# Designing a minibinder against GlmU

A methionine lies on a strand at the heart of this site on the bacterial bifunctional protein GlmU, with valines nearby and an aspartate at its side. A 65-residue minibinder meets this surface through its second and third helices and the loop between them. All structures and outcomes here are computed, and none comes from a binding measurement.

Target sequence: MEMKNATIGEGTKVPHLSYVGDATIGDHTNIGAASVFVNYDGVAKHHTTIGSHCRTGSDNMFVAPVTVGDGVYTAAGSVITKDVPSGSLAVARGQQRNIEGWVARKRPGSAAAQAAQASSQEHDGQS

Starting binder: SKPISEMSADELRRAIAREIRRVRRDPNSARHRRRLRRLVLWLMMKAGDDPKTQRIVLRAVAALQ

Here is the predicted structure of the unmutated complex.
């Protein structure tokens, strides 16, 4: 973990594999593993603020300048470039899609395909 | 291949340039995106104040958005 020009509140946890530069983080916030605070825009350094009682996901990037409020959750793998209002869940990665039937089509004969088919037959048999 | 933790800043910057191209070709690959983020993390820890690092990291951020 590397910290430069950072202020960390009481009870806040920042894991080892993280780069925290030019940041203020409030109290009782848990920062996800492998977080990177991007504090330079090619011209100058900028500041990131994260509030109190936040839970940020692993592998997040916070691109300064950005303000994250209090009681915020961020999804793993997010690149945060816009302010996040208090109480929000921030998701800045691809939308989840469920492509149903995919395992049977692309991995036929696999244990996963068999487990999925067994679940379908079990439910059908109970109906 | 060499662990990311043992790579020099120059090696990391070159690896990032390659991984940016991979992410742009396959933007939904969790593996390529995770590797790019990890390379950026190690480069920032090793040479975060170097202007060359700062420029390539901004390119990586753009590719990850």
């Amino acid at each position: 973990m590397e910290m430069k020009n950072a202020t960390i509140g009481e009870g806040t946890k920042v894991p080892h594999l993280s780069y925290v530069g030019d940041a203020t983080i409030g109290d009782h916030t848990n920062i996800g593993a492998a977080s990177v605070f991007v504090n330079y825009d090619g011209v100058a350094k900028h500041h990131t603020t994260i509030g109190s009682h936040c839970r940020t996901g692993s592998d997040n990037m916070f691109v300064a300048p950005v303000t994250v409020g209090d009681g915020v959750y961020t999804a793993a793998g997010s690149v945060i470039t816009k302010d996040v209002p208090s109480g929000s869940l921030a998701v800045a990665r691809g939308q989840q899609r469920n492509i149903e039937g995919w395992v049977a089509r692309k991995r036929p004969g696999s244990a996963a395909a068999q487990a999925a088919q067994a679940s379908s037959q079990e439910h059908d048999g109970q109906s | 291949s060499k662990p990311i933790s043992e790579m020099s800043a120059d090696e990391l910057r070159r690896a990032i340039a390659r991984e940016i191209r991979r992410v742009r070709r396959d933007p939904n690959s969790a593996r390529h995106r995770r590797r790019l983020r990890r390379l950026v993390l190690w480069l920032m820890m090793k040479a975060g104040d170097d202007p060359k690092t700062q420029r390539i990291v901004l390119r990586a951020v753009a590719a990850l958005q």

## 1. V40K/L41K/Q54H/L58E

Problem: In the binder's second helix, Val40 touches target Met61, and Leu41 touches target Leu17, Ser18, Ala34 and Val36. In the third, Gln54 and Leu58 meet target Tyr40 and Asp41. How would these four mutations change the interaction?

Solution: They are predicted to weaken it greatly, leaving no reliable pose. Lysines on a nonpolar patch and a glutamate beside an aspartate are plausible causes, though their effects cannot be separated.

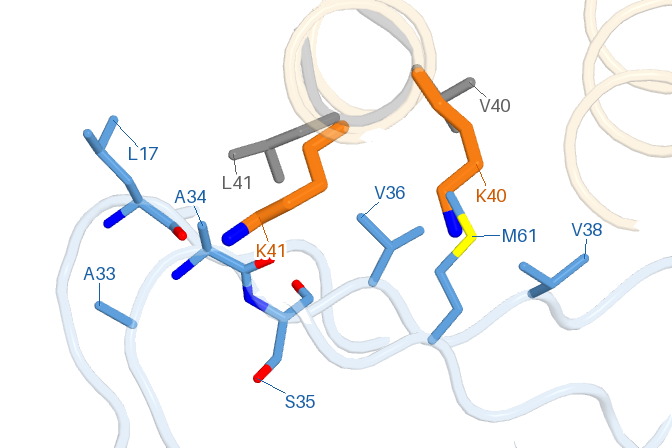
L41K and V40K are laid onto the earlier pose near target Leu17, Val36 and Met61, with old side chains gray, new ones orange and target residues blue. Dashes in these pictures mark polar contacts in a single prediction; a bond that most other predictions lack is treated as absent in the text.

## 2. L41Q/M45K/V57M/V61I

Problem: Binder Leu41 covers the target's Leu17 patch, while Met45, Val57 and Val61 touch target Glu2, Val38 and Val63, respectively. Is this candidate a stronger binder, a weaker binder or unchanged?

Solution: A much weaker binder, by prediction, with no dependable placement. Glutamine may suit the nonpolar patch poorly, and the enlarged third-helix residues may crowd the target.

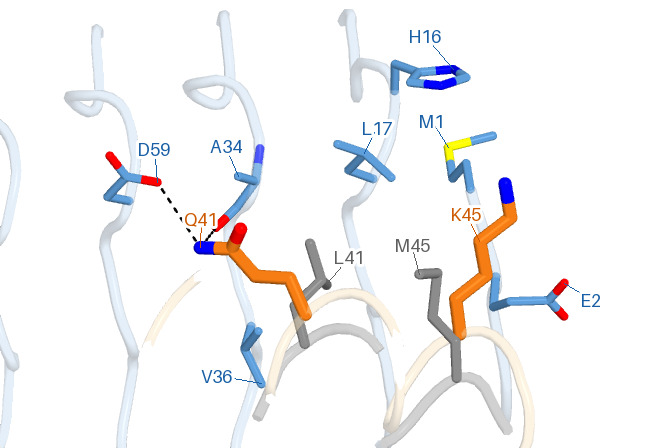
L41Q and M45K are shown with target Met1, Glu2, Leu17 and Val36.

## 3. G48P

Problem: Gly48, in the binder's connecting loop, has no steady target contact. Does the proline variant retain, exceed or fall short of the binding of the running best?

Solution: It is predicted to exceed it and becomes the running best. Pro48 rests against target Tyr19. Proline rings often pair well with aromatic rings, and this one may also stiffen the loop.

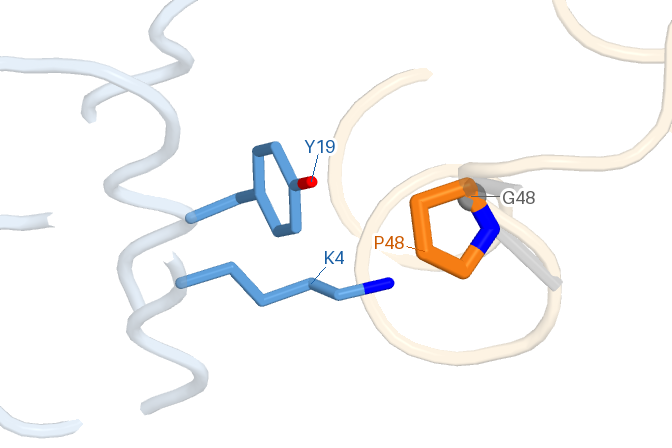
G48P is shown with target Lys4 and Tyr19.

## 4. V40I

Problem: Binder Val40 sits against target Met61. How would isoleucine change the interaction?

Solution: It would weaken it sharply in the model. Ile40 still touches Met61, but binder Leu64 loses target Val79. The space appears tight enough that one extra carbon disturbs the neighboring helix.

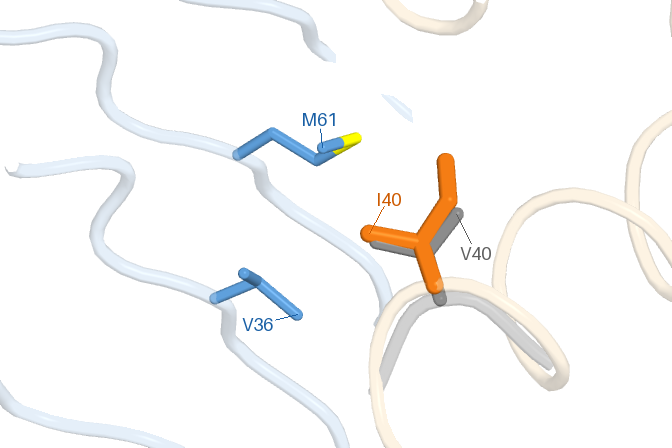
V40I is shown with target Val36 and Met61.

## 5. L58F

Problem: Binder Leu58 lies against target Asp41. Where does L58F belong: stronger, weaker or no change?

Solution: Weaker, as predicted. Phe58 touches target Asp41 and Gly42, and binder Val61 gains target Val38. The added contacts do not explain the decline, although a bulky ring may suit this polar loop poorly.

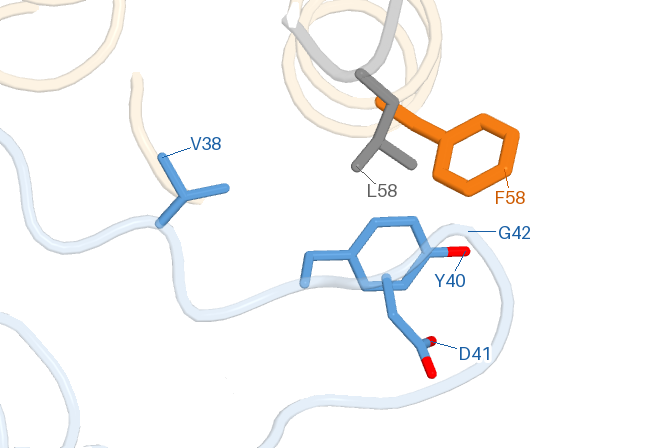
L58F is shown with target Tyr40, Asp41 and Gly42.

## 6. R37G/M44S/Q54L/V57I

Problem: Binder Arg37 hydrogen-bonds to the backbone of target Asp59 and touches Gly77. Binder Met44 covers target Tyr19 and Val36, while Gln54 and Val57 meet target Tyr40 and Val38. Does this candidate match, beat or trail the running best?

Solution: Its predicted binding trails far behind, and no trustworthy pose emerges. Glycine may destabilize the helix, and serine offers little of methionine's nonpolar surface, but neither is tested alone.

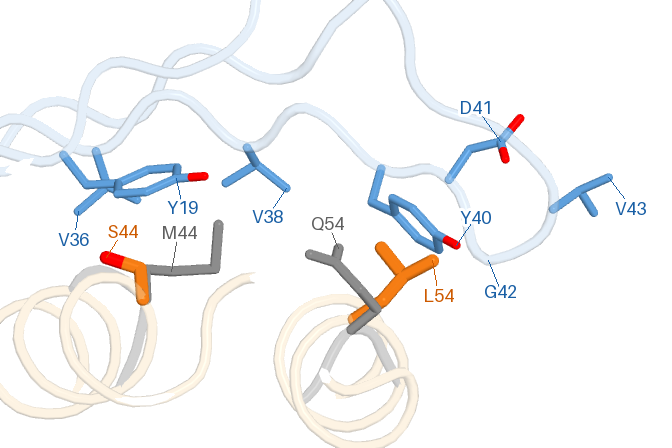
M44S and Q54L are laid onto the earlier pose near target Tyr19, Val36 and Tyr40.

## 7. R37I/M45R/Q54Y/L64Y

Problem: Binder Arg37 bonds to the backbone of target Asp59, while Met45, Gln54 and Leu64 touch target Leu17, Tyr40 and Val79. What would these mutations do to the interaction?

Solution: They likely wouldn't change predicted binding, so the running best stays. Ile37 spreads over target Val36, Asp59, Asn60 and Met61, and Tyr54 keeps Tyr40. Arg45 and Tyr64 hydrogen-bond to the target backbone at His16 and Asp59, respectively. Gains may be offset by losses, including binder Val40's contact with target Met61.

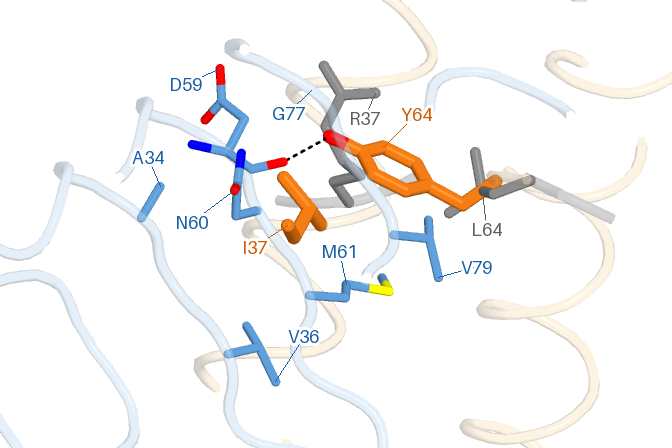
R37I and L64Y are shown with target Val36, Asp59, Met61 and Val79.

## 8. L64W

Problem: Leu64, near the binder's end, touches target Val79. Does tryptophan make a stronger binder, a weaker one or no difference?

Solution: A far weaker one is predicted. Trp64 reaches target Met61 and Val79, but binder Arg33 and Arg38 lose their links to target Arg93 and Ala34. Since tyrosine is tolerated alongside other mutations, the trouble may be tryptophan's larger, differently shaped ring.

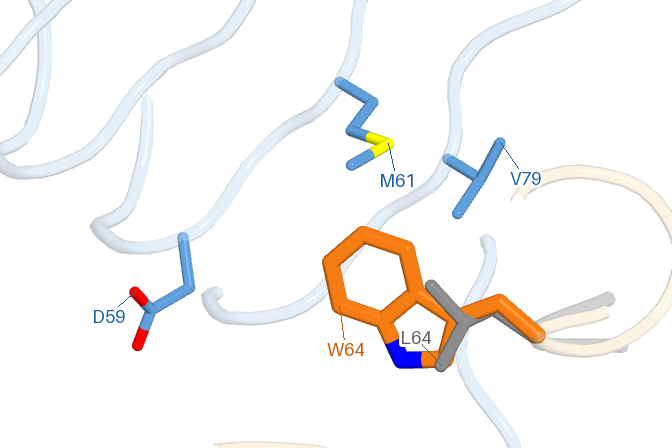
L64W is shown with target Asp59, Met61 and Val79.

## 9. R38N

Problem: Binder Arg38 forms a salt bridge with target Asp59 and touches Ala34. Does the asparagine variant retain, exceed or fall short of the running best's binding?

Solution: It is expected to fall short. Asn38 makes no steady contact, probably because it is too short to reach the aspartate.

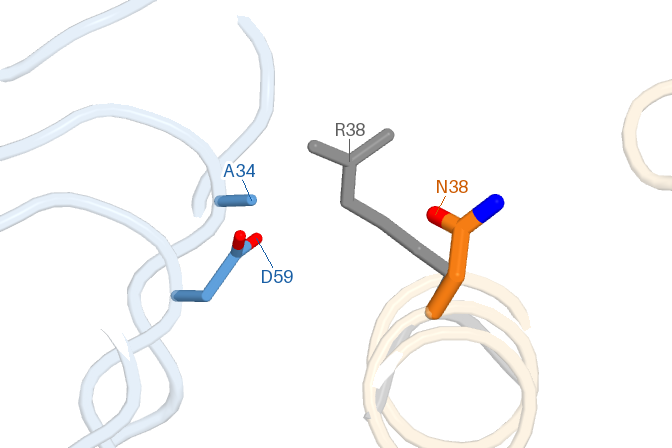
R38N is shown with target Ala34 and Asp59.

## 10. V61Y

Problem: Binder Val61 meets target Val63. How would tyrosine affect the interaction?

Solution: The model has it weakening greatly, with no credible pose. A large ring probably cannot fit where the helix lies close to the target's strands.

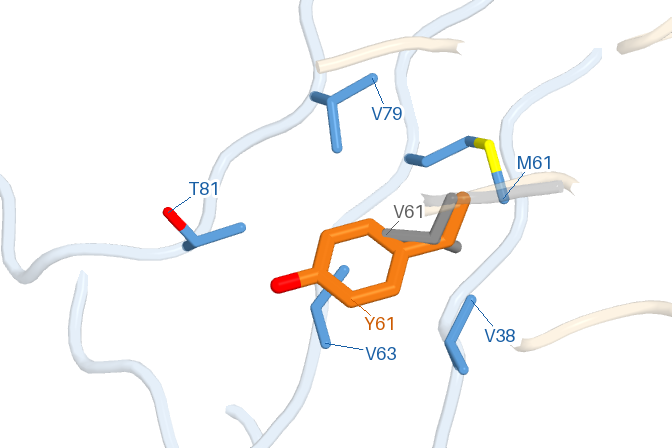
V61Y is shown with target Val38, Met61 and Val63.

## 11. R33E/R34E/Q54L/V61N

Problem: Binder Arg33 hydrogen-bonds to the backbone of target Arg93, and Arg34 grazes target Asp59. Binder Gln54 and Val61 touch target Tyr40 and Val63. Is the candidate stronger, weaker or unchanged?

Solution: Much weaker, by prediction, and its placement is uncertain. The glutamates may repel Asp59, while asparagine brings a polar group to a nonpolar surface. No single mutation can be blamed.

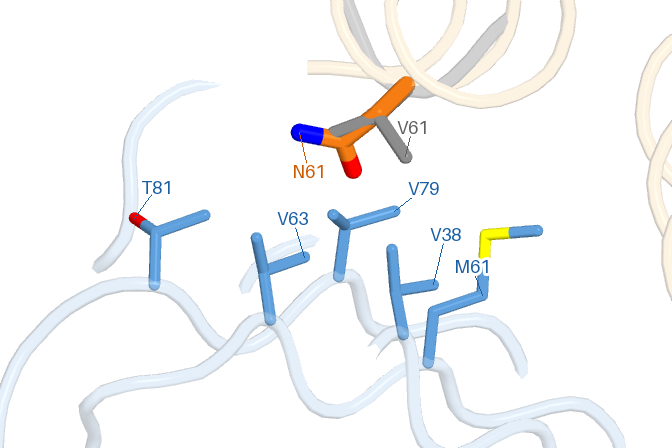
V61N is laid onto the earlier pose near target Val38, Met61 and Val63.

## 12. R37V/R38H/L41A/A63V

Problem: Binder Arg37 and Arg38 both engage target Asp59, Leu41 covers the patch around target Leu17 and Val36, and Ala63 has no steady contact. Does this candidate keep, surpass or miss the binding of the running best?

Solution: It is predicted to surpass it, and all four mutations carry forward. Val37 touches target Asp59 and Met61, while His38 hydrogen-bonds to Asp59 and touches Leu17. Ala41 keeps only Leu17, and binder Val63 stays off the interface.

Binder Val40 gains target Val36, and Met45 gains target Met1 and Ser18, though the contacts to target Arg93 and Val79 from binder Arg33 and Leu64 lapse. Smaller side chains may let the helix settle closer, but the credit belongs to the set.

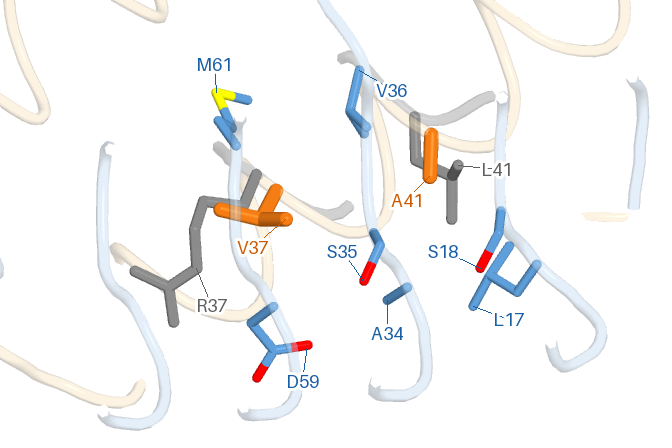
L41A and R37V are shown with target Leu17, Val36, Asp59 and Met61.

## 13. P48G

Problem: Binder Pro48 rests on target Tyr19. How would a return to glycine change the interaction?

Solution: It would weaken it, according to the prediction. Gly48 only brushes target Tyr40, and binder Met44 loses target Val36. This mirrors candidate 3, supporting proline's value in both backgrounds.

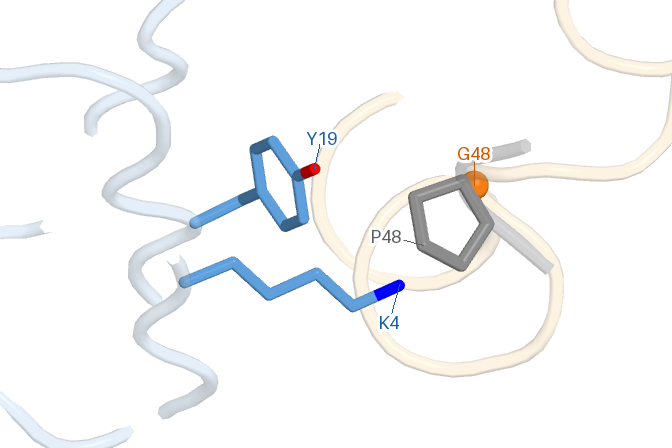
P48G is shown with target Lys4 and Tyr19.

## 14. R33M

Problem: Binder Arg33 now only skims target Gly77, Arg93 and Gly94. Which bin fits R33M: stronger, weaker or no change?

Solution: Weaker, by a large predicted margin. Met33 has no steady contact. Losing such faint contacts hardly explains the drop, so arginine's charge may matter.

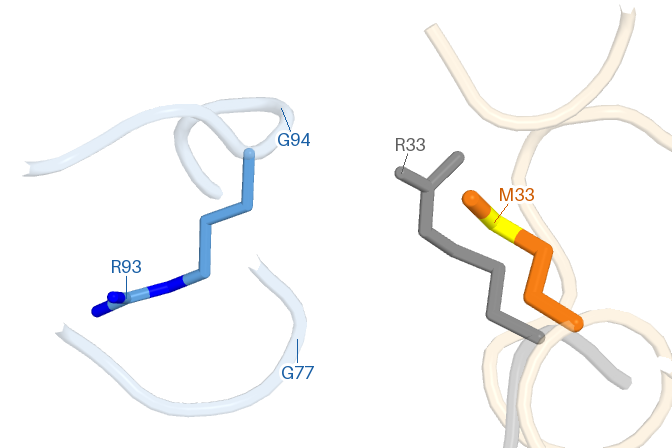
R33M is shown with target Gly77, Arg93 and Gly94.

## 15. I4M

Problem: Ile4, in the binder's opening loop, has no steady target contact. Does the methionine variant retain, exceed or fall short of the running best's binding?

Solution: It exceeds it in the prediction and becomes the running best. Met4 also stays off the target, while binder Met44 and Gln65 lose target Val36 and Thr81. The contacts do not explain the gain, which may arise within the binder's own fold.

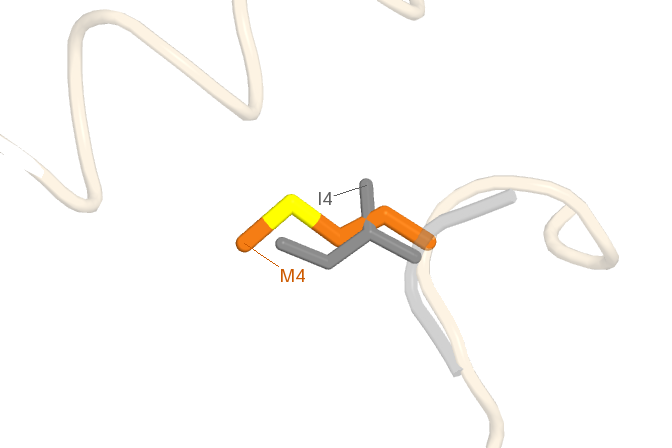
I4M is shown with no target residue close enough to draw.

## 16. R33V

Problem: Binder Arg33 lightly brushes target Arg93. What would valine do to the interaction?

Solution: It is expected to weaken it greatly. Val33 makes no steady contact, although binder Val61 gains target Val63. As with methionine, the contacts say little, and the lost positive charge is a possible cause.

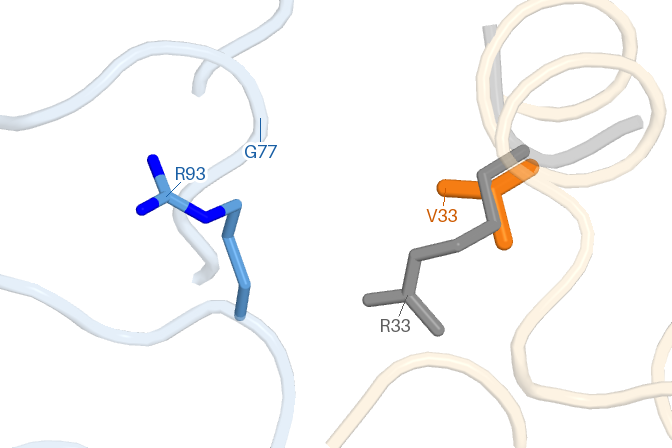
R33V is shown with target Gly77 and Arg93.

## What this target wants

The overall best is candidate 15, carrying I4M/R37V/R38H/L41A/G48P/A63V. It has a confidently modelled interface and is predicted to bind far better than the start.

Final binder: SKPMSEMSADELRRAIAREIRRVRRDPNSARHRRRLVHLVAWLMMKAPDDPKTQRIVLRAVAVLQ

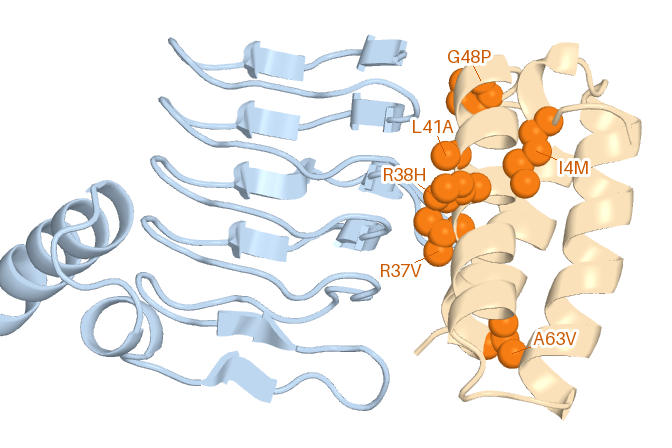
The final complex is shown with the target pale blue, the binder pale orange and side chains that differ from the start as orange spheres.

The predictions favor a compact nonpolar face on the second helix: binder Val37, Val40 and Ala41 against target Met61, Val36 and Leu17. Beside them, binder Trp42, Met44 and Met45 cover target Leu17, Ser18 and Tyr19. Target Asp59 appears to want polar partners that reach it, here binder His38 and Arg34.

In the loop, the predictions favor Pro48 against target Tyr19, while binder Asp49 keeps its salt bridges to target Lys4 and Lys45. On the third helix, modest side chains at 57, 58, 61 and 64 follow target Val38, Tyr40, Asp41 and Met61. Binder Arg33 is worth keeping despite its faint contacts, and Met4 is favored for reasons the interface does not reveal.

The predictions disfavor isoleucine at binder position 40, asparagine at 38, glycine at 48, phenylalanine at 58, tyrosine at 61 and tryptophan at 64. Polar or charged residues at 40, 41 and 61 also look unfavorable, though that evidence comes only from combined mutations.